The target is the ATP synthase epsilon chain from Micrococcales, or possibly one domain of it: MAQLEVDLVDTDGTIWSGEARQVSAPASDGEIGILAGHTPVLSVLRHGEVRVIEAGGAVHRWSVEGGFLSVDGDQVTVVVDAAEAVAAGTSGR

The starting binder is a nanobody (VHH): EVQLVESGGGLVQAGGSLRLSCAASGFTFPTPIDGWYRQAPGKQRVVVASISDRGRIDYPDSVKGRFTISRDNAKNTVYLQMNSLKPEDTAVYYCAKVDYENGSPRLHWGQGTQVTVSS

This is the structural model for those sequences.
């Protein structure tokens, strides 16, 4: 029913945009997980992994060097200076 | 066309203070998220302050208590007050804004302003 609207952006523009059921990110004090209906938040991100789980279960991962995450309503905006997609050949069974 | 111009950098002794300013133009309305990044020599660019258009503010632990971000929406200007400066704070400081003017969100940076903290 309710889903997140996600924009992952950098200086080149939008890296990924779409609907998701969950976003997780490497906040400075630990990993933060966002679901639909989450209270508004603004968090500084450290080096780590941003994950987006689509409603259908597909998982997208990026290694990021830092940035910030904003949640307002069901809009999640992740802003990074660089993001590197985790290789598709990484097998999770 | 958007522009971000940082100013207020310079050379300061450890323990001193500086106030950085970021003048923005070309944005149609207040951006939802503004921030300050810094890049030290040989290091990657990192966030040192963030502020939303709802007034939420966050800092990494390395600067919390020493740095204060603020903004003046009427002037479309973002500030960073830096107190108790340390040599480790030496870096080029950039302000950042997310721009939605071209239909896709995108991060913009200014040219940066150099802050040098001597021991």
């Amino acid at each position: 029913m309710a889903q997140l609207e996600v924009d992952l952006v950098d200086t080149d523009g939008t890296i990924w945009s779409g609907e998701a059921r969950q976003v997780s990110a490497p906040a400075s004090d630990g990993e933060i997980g966002i679901l639909a209906g989450h209270t508004p938040v603004l968090s500084v991100l450290r080096h780590g992994e941003v994950r987006v789980i689509e409603a259908g279960g597909a998982v997208h991962r990026w290694s990021v060097e830092g940035g910030f995450l904003s949640v307002d309503g069901d809009q999640v905006t992740v802003v990074v200076d660089a993001a590197e997609a985790v290789a598709a050949g990484t097998s999770g069974r | 066309e958007v522009q971000l111009v940082e100013s207020g950098g310079g050379l300061v002794q450890a323990g001193g203070s500086l106030r950085l300013s970021c003048a923005a133009s070309g944005f149609t309305f207040p951006t939802p998220i503004d921030g300050w990044y810094r890049q030290a020599p040989g290091k990657q660019r990192v966030v040192v302050a963030s502020i939303s258009d709802r007034g939420r503010i966050d800092y990494p632990d390395s600067v919390k208590g020493r740095f204060t971000i603020s903004r003046d929406n009427a002037k479309n200007t973002v500030y960073l007050q830096m107190n108790s400066l340390k040599p480790e704070d030496t870096a080029v400081y950039y302000c950042a804004k997310v721009d939605y003017e071209n239909g896709s969100p995108r991060l913009h940076w200014g040219q940066g302003t150099q802050v040098t903290v001597s021991s």

The site lies mainly on target strands, which present hydrophobic V9, V41, L42, V44, F68 and V79 alongside polar D7, S43, S70, D72, Q75 and T77. Loop residues such as T11 and P40 also contribute. Numbering is sequential along each chain and follows no antibody scheme. All structures and effects described here are computed predictions, untested by experiment. Each step is compared with the baseline, the best design up to that point.

Step 1 combines R56L and D58R in CDR2 with L107I in CDR3. Binder R56 rests on target P40, V41 and L42, and D58 meets target S43 and V44, hydrogen bonding to the V44 backbone. L107 contacts target D10, T11 and V79 and pairs its backbone with that of D10. Predicted affinity worsens, so the baseline stands. The variant cannot be placed reliably, and no single mutation can be blamed.

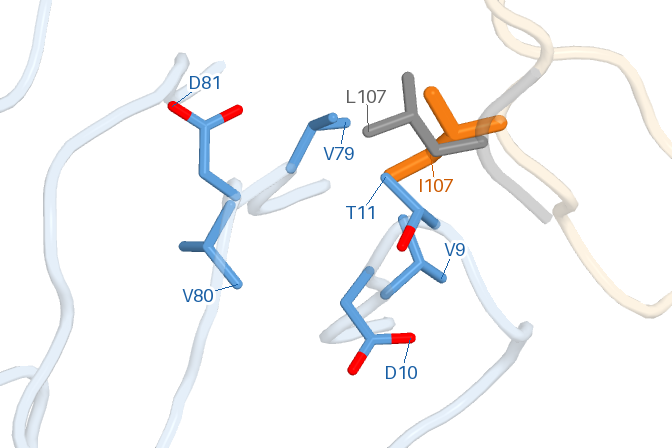
Binder L107I, with the old side chain gray, the new one orange, and target residues including D10, T11 and V79 blue. These views use one predicted model apiece and draw its polar contacts as dashes; the text goes by what most predictions agree on, which may be fewer bonds.

Step 2 makes R56L alone, replacing the arginine that lies against target P40, V41 and L42. The outcome is a predicted gain in binding, and R56L enters the baseline. Leucine keeps the same neighbors. All are nonpolar, so it probably covers them without the cost of partly burying a charge.

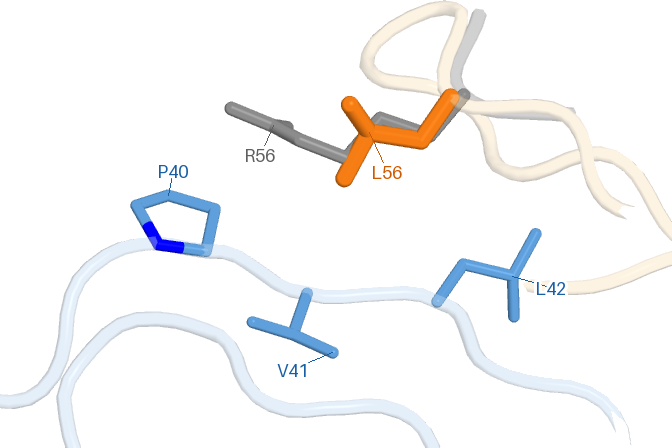
Binder R56L beside target P40, V41 and L42.

Step 3 introduces R54W, Y100E and L107Y. In CDR2, R54 touches target P40 and forms a salt bridge with D72. In CDR3, Y100 hydrogen bonds to target T77, and L107 sits against D10, T11 and V79. The expected effect on affinity is strongly detrimental, and the set is dropped. No dependable pose emerges. Losing the salt bridge while adding a carboxylate near an acidic surface may contribute.

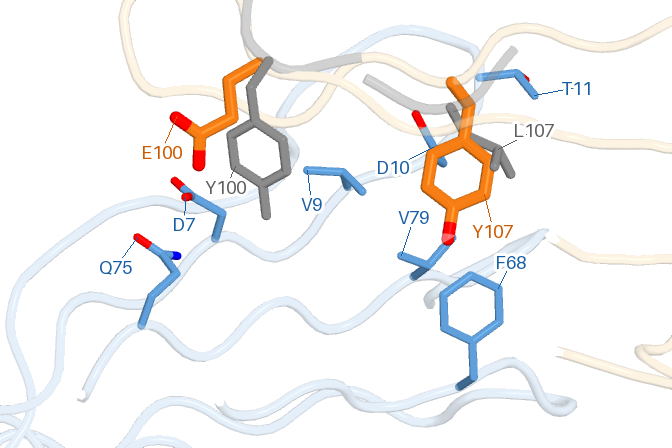
Binder L107Y and Y100E overlaid on the baseline pose, near target D7, T11 and V79.

Step 4 makes L56F, D58F and V98M. L56 covers target P40 to L42, D58 engages target S43 and V44, and V98 in CDR3 only grazes target F68 and V79. Modelled affinity falls sharply, leaving the baseline unchanged. The new contacts are uncertain, but every replacement is larger, so crowding could compound the loss of the aspartate's hydrogen bond.

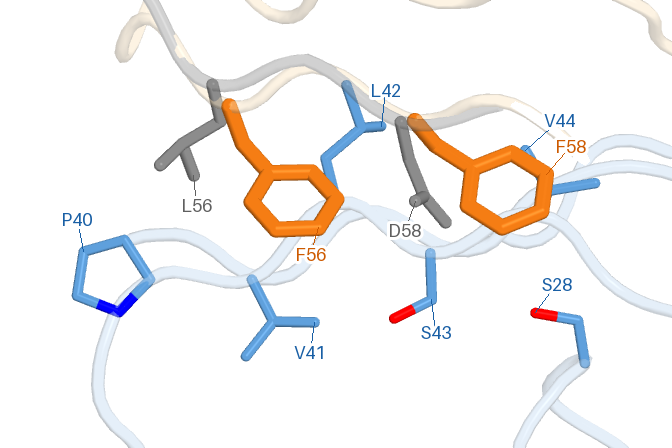
Binder L56F and D58F overlaid on the baseline pose, along target P40 to V44.

Step 5 brings together I33N, L56Y and D58K. I33 in CDR1 contacts target F68, S70 and T77, while L56 and D58 line the target from P40 to V44. The outcome is a large predicted loss of binding, and none is kept. With no reliable pose, poorer hydrophobic cover of target F68 is only one possible cause.

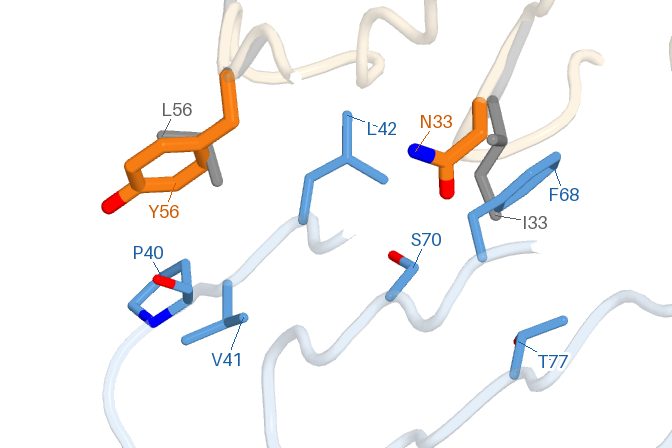
Binder I33N and L56Y overlaid on the baseline pose, near target P40, L42, F68 and S70.

Step 6 tests D58N, exchanging the carboxylate that bonds to the target V44 backbone for an amide. The computed effect on affinity is detrimental, and aspartate stays. The variant's placement is uncertain. Because asparagine is nearly the same size, the loss suggests that chemistry matters here: a carboxylate is the stronger acceptor for a backbone NH.

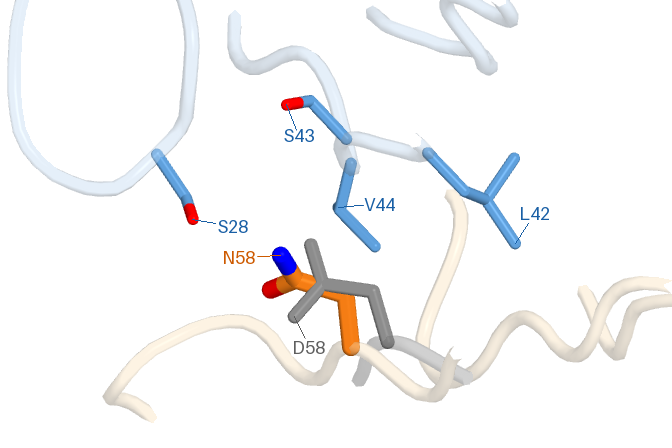
Binder D58N beside target S28, L42, S43 and V44.

Step 7 applies D58R alone to the same contact with target S43 and V44. Predicted affinity declines, and the mutation is set aside. Its contacts cannot be assigned, but arginine is a long hydrogen bond donor and is unlikely to stand in for a short acceptor. This mutation may account for the loss in step 1.

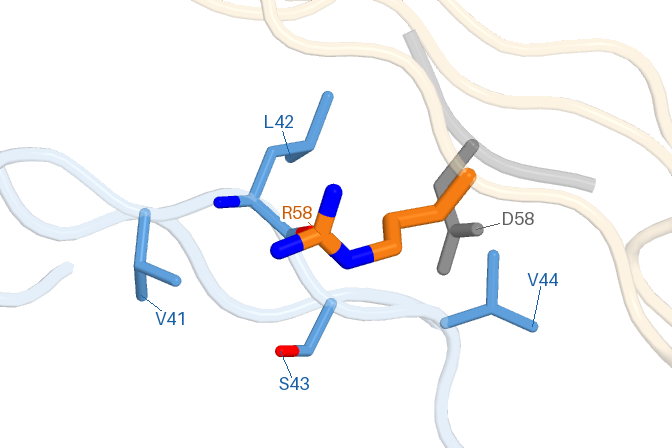
Binder D58R beside target V41 to V44.

Step 8 combines L56I, Y100H and L107R. L56 lies on target P40 to L42, Y100 bonds to target T77, and L107 touches target D10, T11 and V79. The outcome is a steep loss of modelled binding, so the baseline holds. No trustworthy structure results. A charge beside target V79 could be costly, although the other mutations may share responsibility.

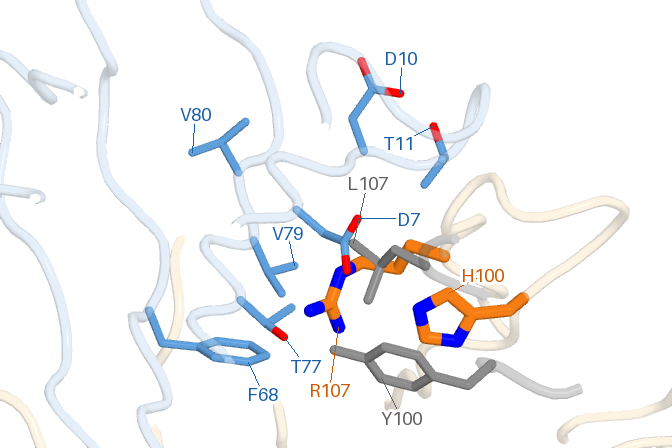
Binder L107R and Y100H overlaid on the baseline pose, near target D10, T11, T77 and V79.

Step 9 makes S52M in CDR2, where serine just brushes target L42. No real effect on affinity is expected, and serine is retained. Methionine reaches target L42 and D72, and a close approach between the like charges of binder D53 and target D72 disappears. These seemingly favorable changes do not explain the neutral result.

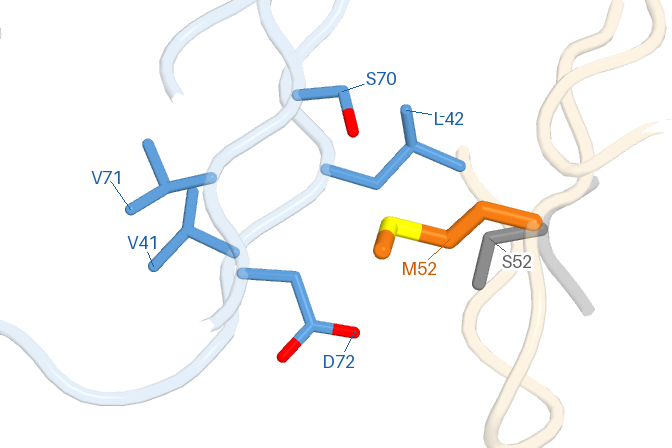
Binder S52M beside target L42, S70 and D72.

Step 10 introduces D58M at the aspartate facing target S43 and V44. Computed affinity worsens greatly, and the mutation is discarded. The binding geometry is unresolved, but methionine's largely nonpolar side chain would probably leave the target V44 backbone without a good hydrogen bond partner.

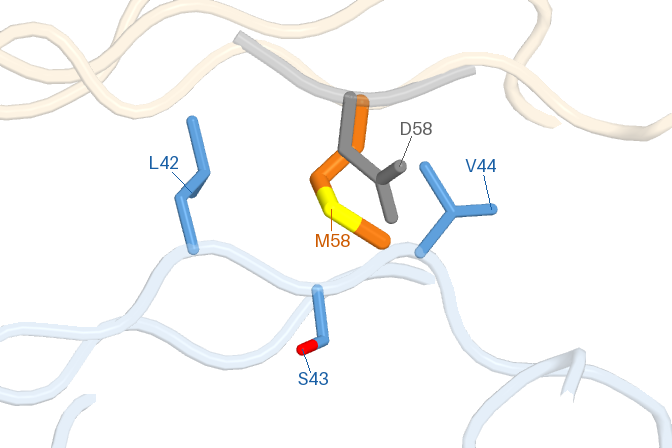
Binder D58M overlaid on the baseline pose, near target L42, S43 and V44.

Step 11 makes L107H, changing the leucine that rests on target D10, T11 and V79. The outcome is a large predicted loss of binding, and leucine stays. The new contacts are undetermined. Histidine could in principle keep the backbone bond to target D10, so the likelier problem is a flat, polar ring in a space suited to an aliphatic side chain.

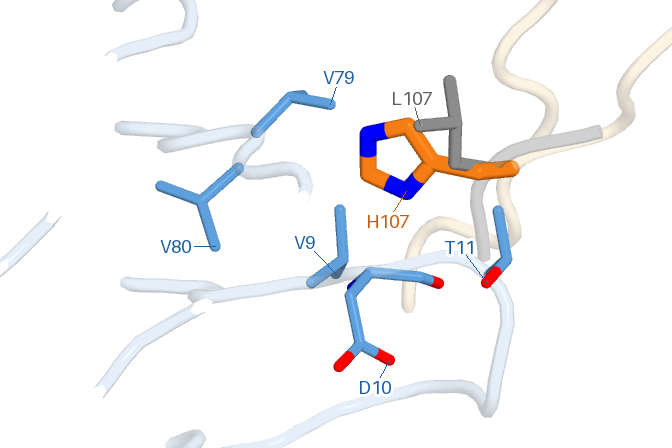
Binder L107H overlaid on the baseline pose, near target D10, T11 and V79.

Step 12 tests D58Y, again replacing the partner of the target V44 backbone. The expected effect on affinity is severely detrimental, and the baseline is unchanged. No pose is well supported. The bulky ring presumably cannot put an acceptor where aspartate does.

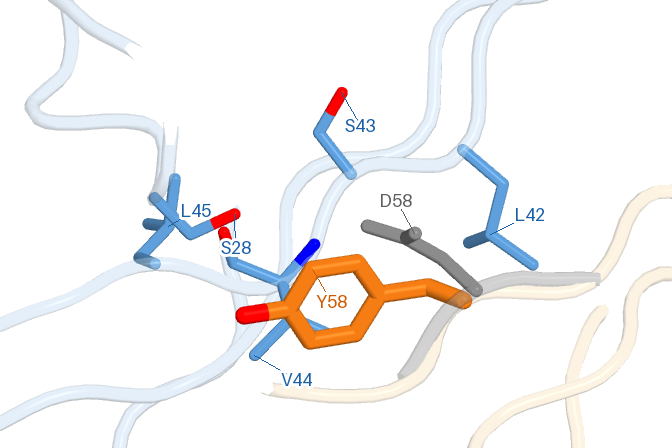
Binder D58Y overlaid on the baseline pose, near target S28 and L42 to L45.

Step 13 groups S50T, L56M and L107Y. S50 in CDR2 touches target L42, L56 spans target P40 to L42, and L107 meets target D10, T11 and V79. Predicted affinity drops steeply, and the set is rejected. The complex cannot be modelled with confidence. L107Y is a plausible cause, given the result with histidine, but it is not isolated here.

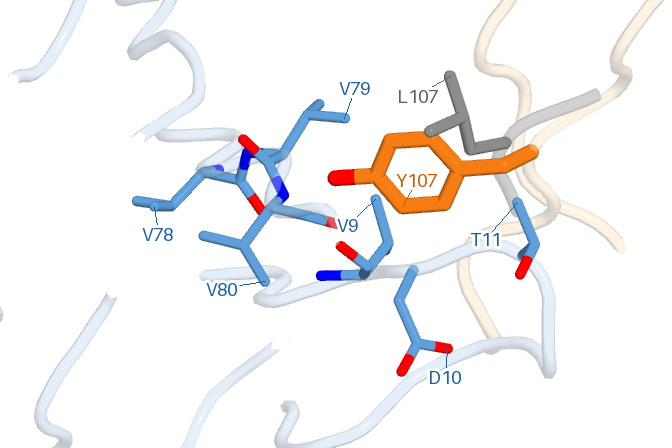
Binder L107Y overlaid on the baseline pose, near target V9, D10, T11 and V79.

Step 14 alters CDR2 with S52P, D58L and Y59N. S52 and Y59 make only glancing contact with target L42 and V44, respectively, while D58 bonds to the V44 backbone. The outcome is a major loss of computed binding, and none is carried forward. The pose is uncertain. Leucine cannot supply the side chain hydrogen bond, and proline may also distort the loop.

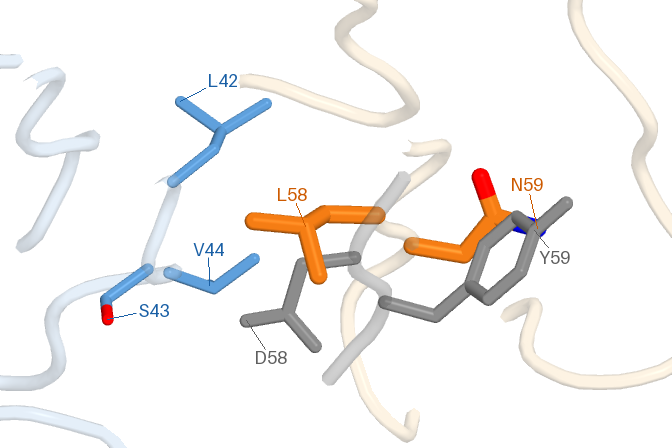
Binder D58L and Y59N beside target L42, S43 and V44.

Step 15 combines P32Y in CDR1, I57T in CDR2 and S104K in CDR3. P32 has no persistent target contact, while I57 and S104 lightly touch target L42 and T14, respectively. The predicted effect on affinity is beneficial, and all three join the baseline. Y32 lies against target S70 and T77 and hydrogen bonds to S70. T57 still only skims L42, and K104 has no stable partner. Elsewhere, binder W109 gains a hydrogen bond to target T11, binder I33 leaves target T77, and the binder P105 backbone loses a bond to target T14. The tyrosine's new polar and packing contacts are the likeliest source of the gain, although no variant separates the three mutations.

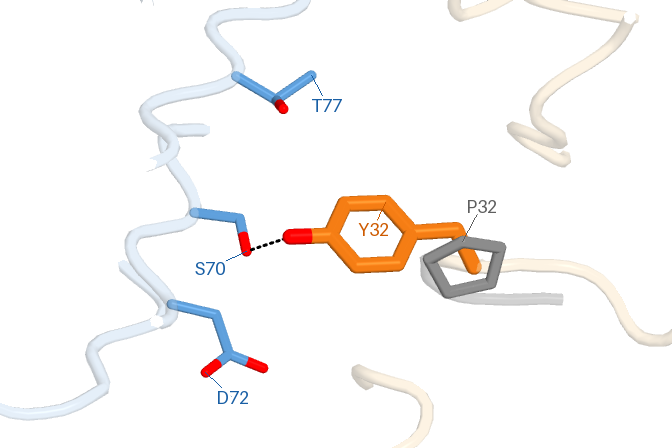
Binder P32Y beside target S70, D72 and T77.

Step 16 makes S50L, replacing the small CDR2 serine that contacts target L42. Predicted affinity improves greatly, and the mutation is kept. Leucine touches both L42 and F68 of the target, while binder Y37 loses contact with F68, and binder V98 with F68 and V79. Filling the space between two hydrophobic target side chains apparently outweighs those losses.

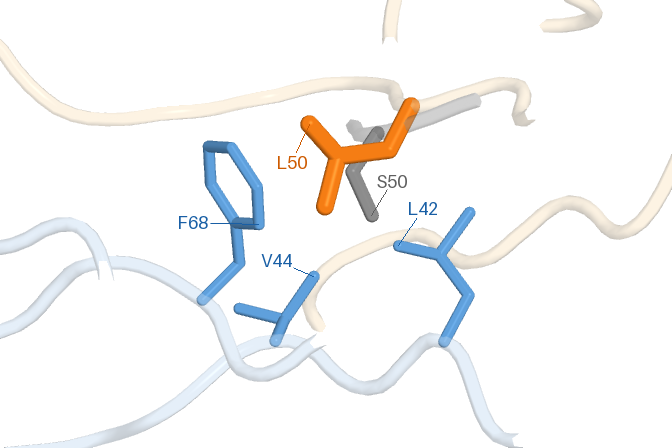
Binder S50L beside target L42, V44 and F68.

The best design carries P32Y, S50L, R56L, I57T and S104K, has a confidently modelled interface, and is predicted to bind far better than the start: EVQLVESGGGLVQAGGSLRLSCAASGFTFPTYIDGWYRQAPGKQRVVVALISDRGLTDYPDSVKGRFTISRDNAKNTVYLQMNSLKPEDTAVYYCAKVDYENGKPRLHWGQGTQVTVSS

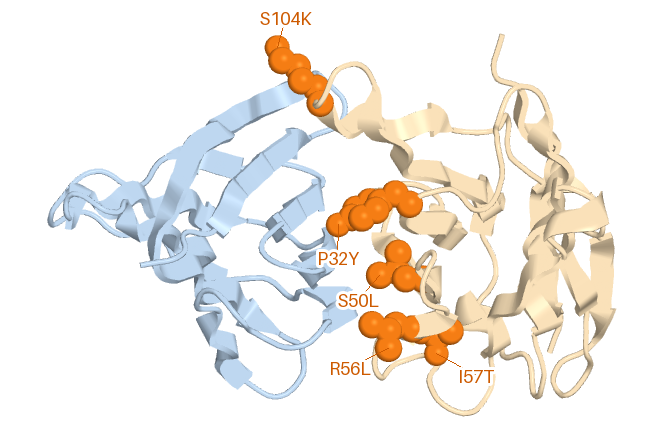
The whole final complex, with the target pale blue, the binder pale orange, and side chains that differ from the start as orange spheres.

The predictions favor a binder that covers the hydrophobic part of this site with aliphatic side chains. Leucine at binder position 50 bridges target L42 and F68, and leucine at 56 lies over target P40, V41 and L42, each choice supported by a single mutation. Binder I33 adds cover on target F68, and binder V47 and P60 on target V44. Position 107, against target T11, favors leucine over histidine, and combinations that put isoleucine, tyrosine or arginine there also fare worse.

Around this patch, the predictions favor matched polar partners. The clearest is aspartate at 58, bonded to the target V44 backbone: asparagine and arginine are plainly worse, and methionine and tyrosine far worse. In the final model, binder Y32 bonds to target S70 and T77, binder Y100 to target D7, Q75 and T77, and binder R54 pairs with target D72, although their individual contributions are not isolated. The changes to avoid are replacing D58, placing a ring at 107, and returning to serine at 50 or arginine at 56. Extra contact alone, as with methionine at 52, does not ensure a predicted gain.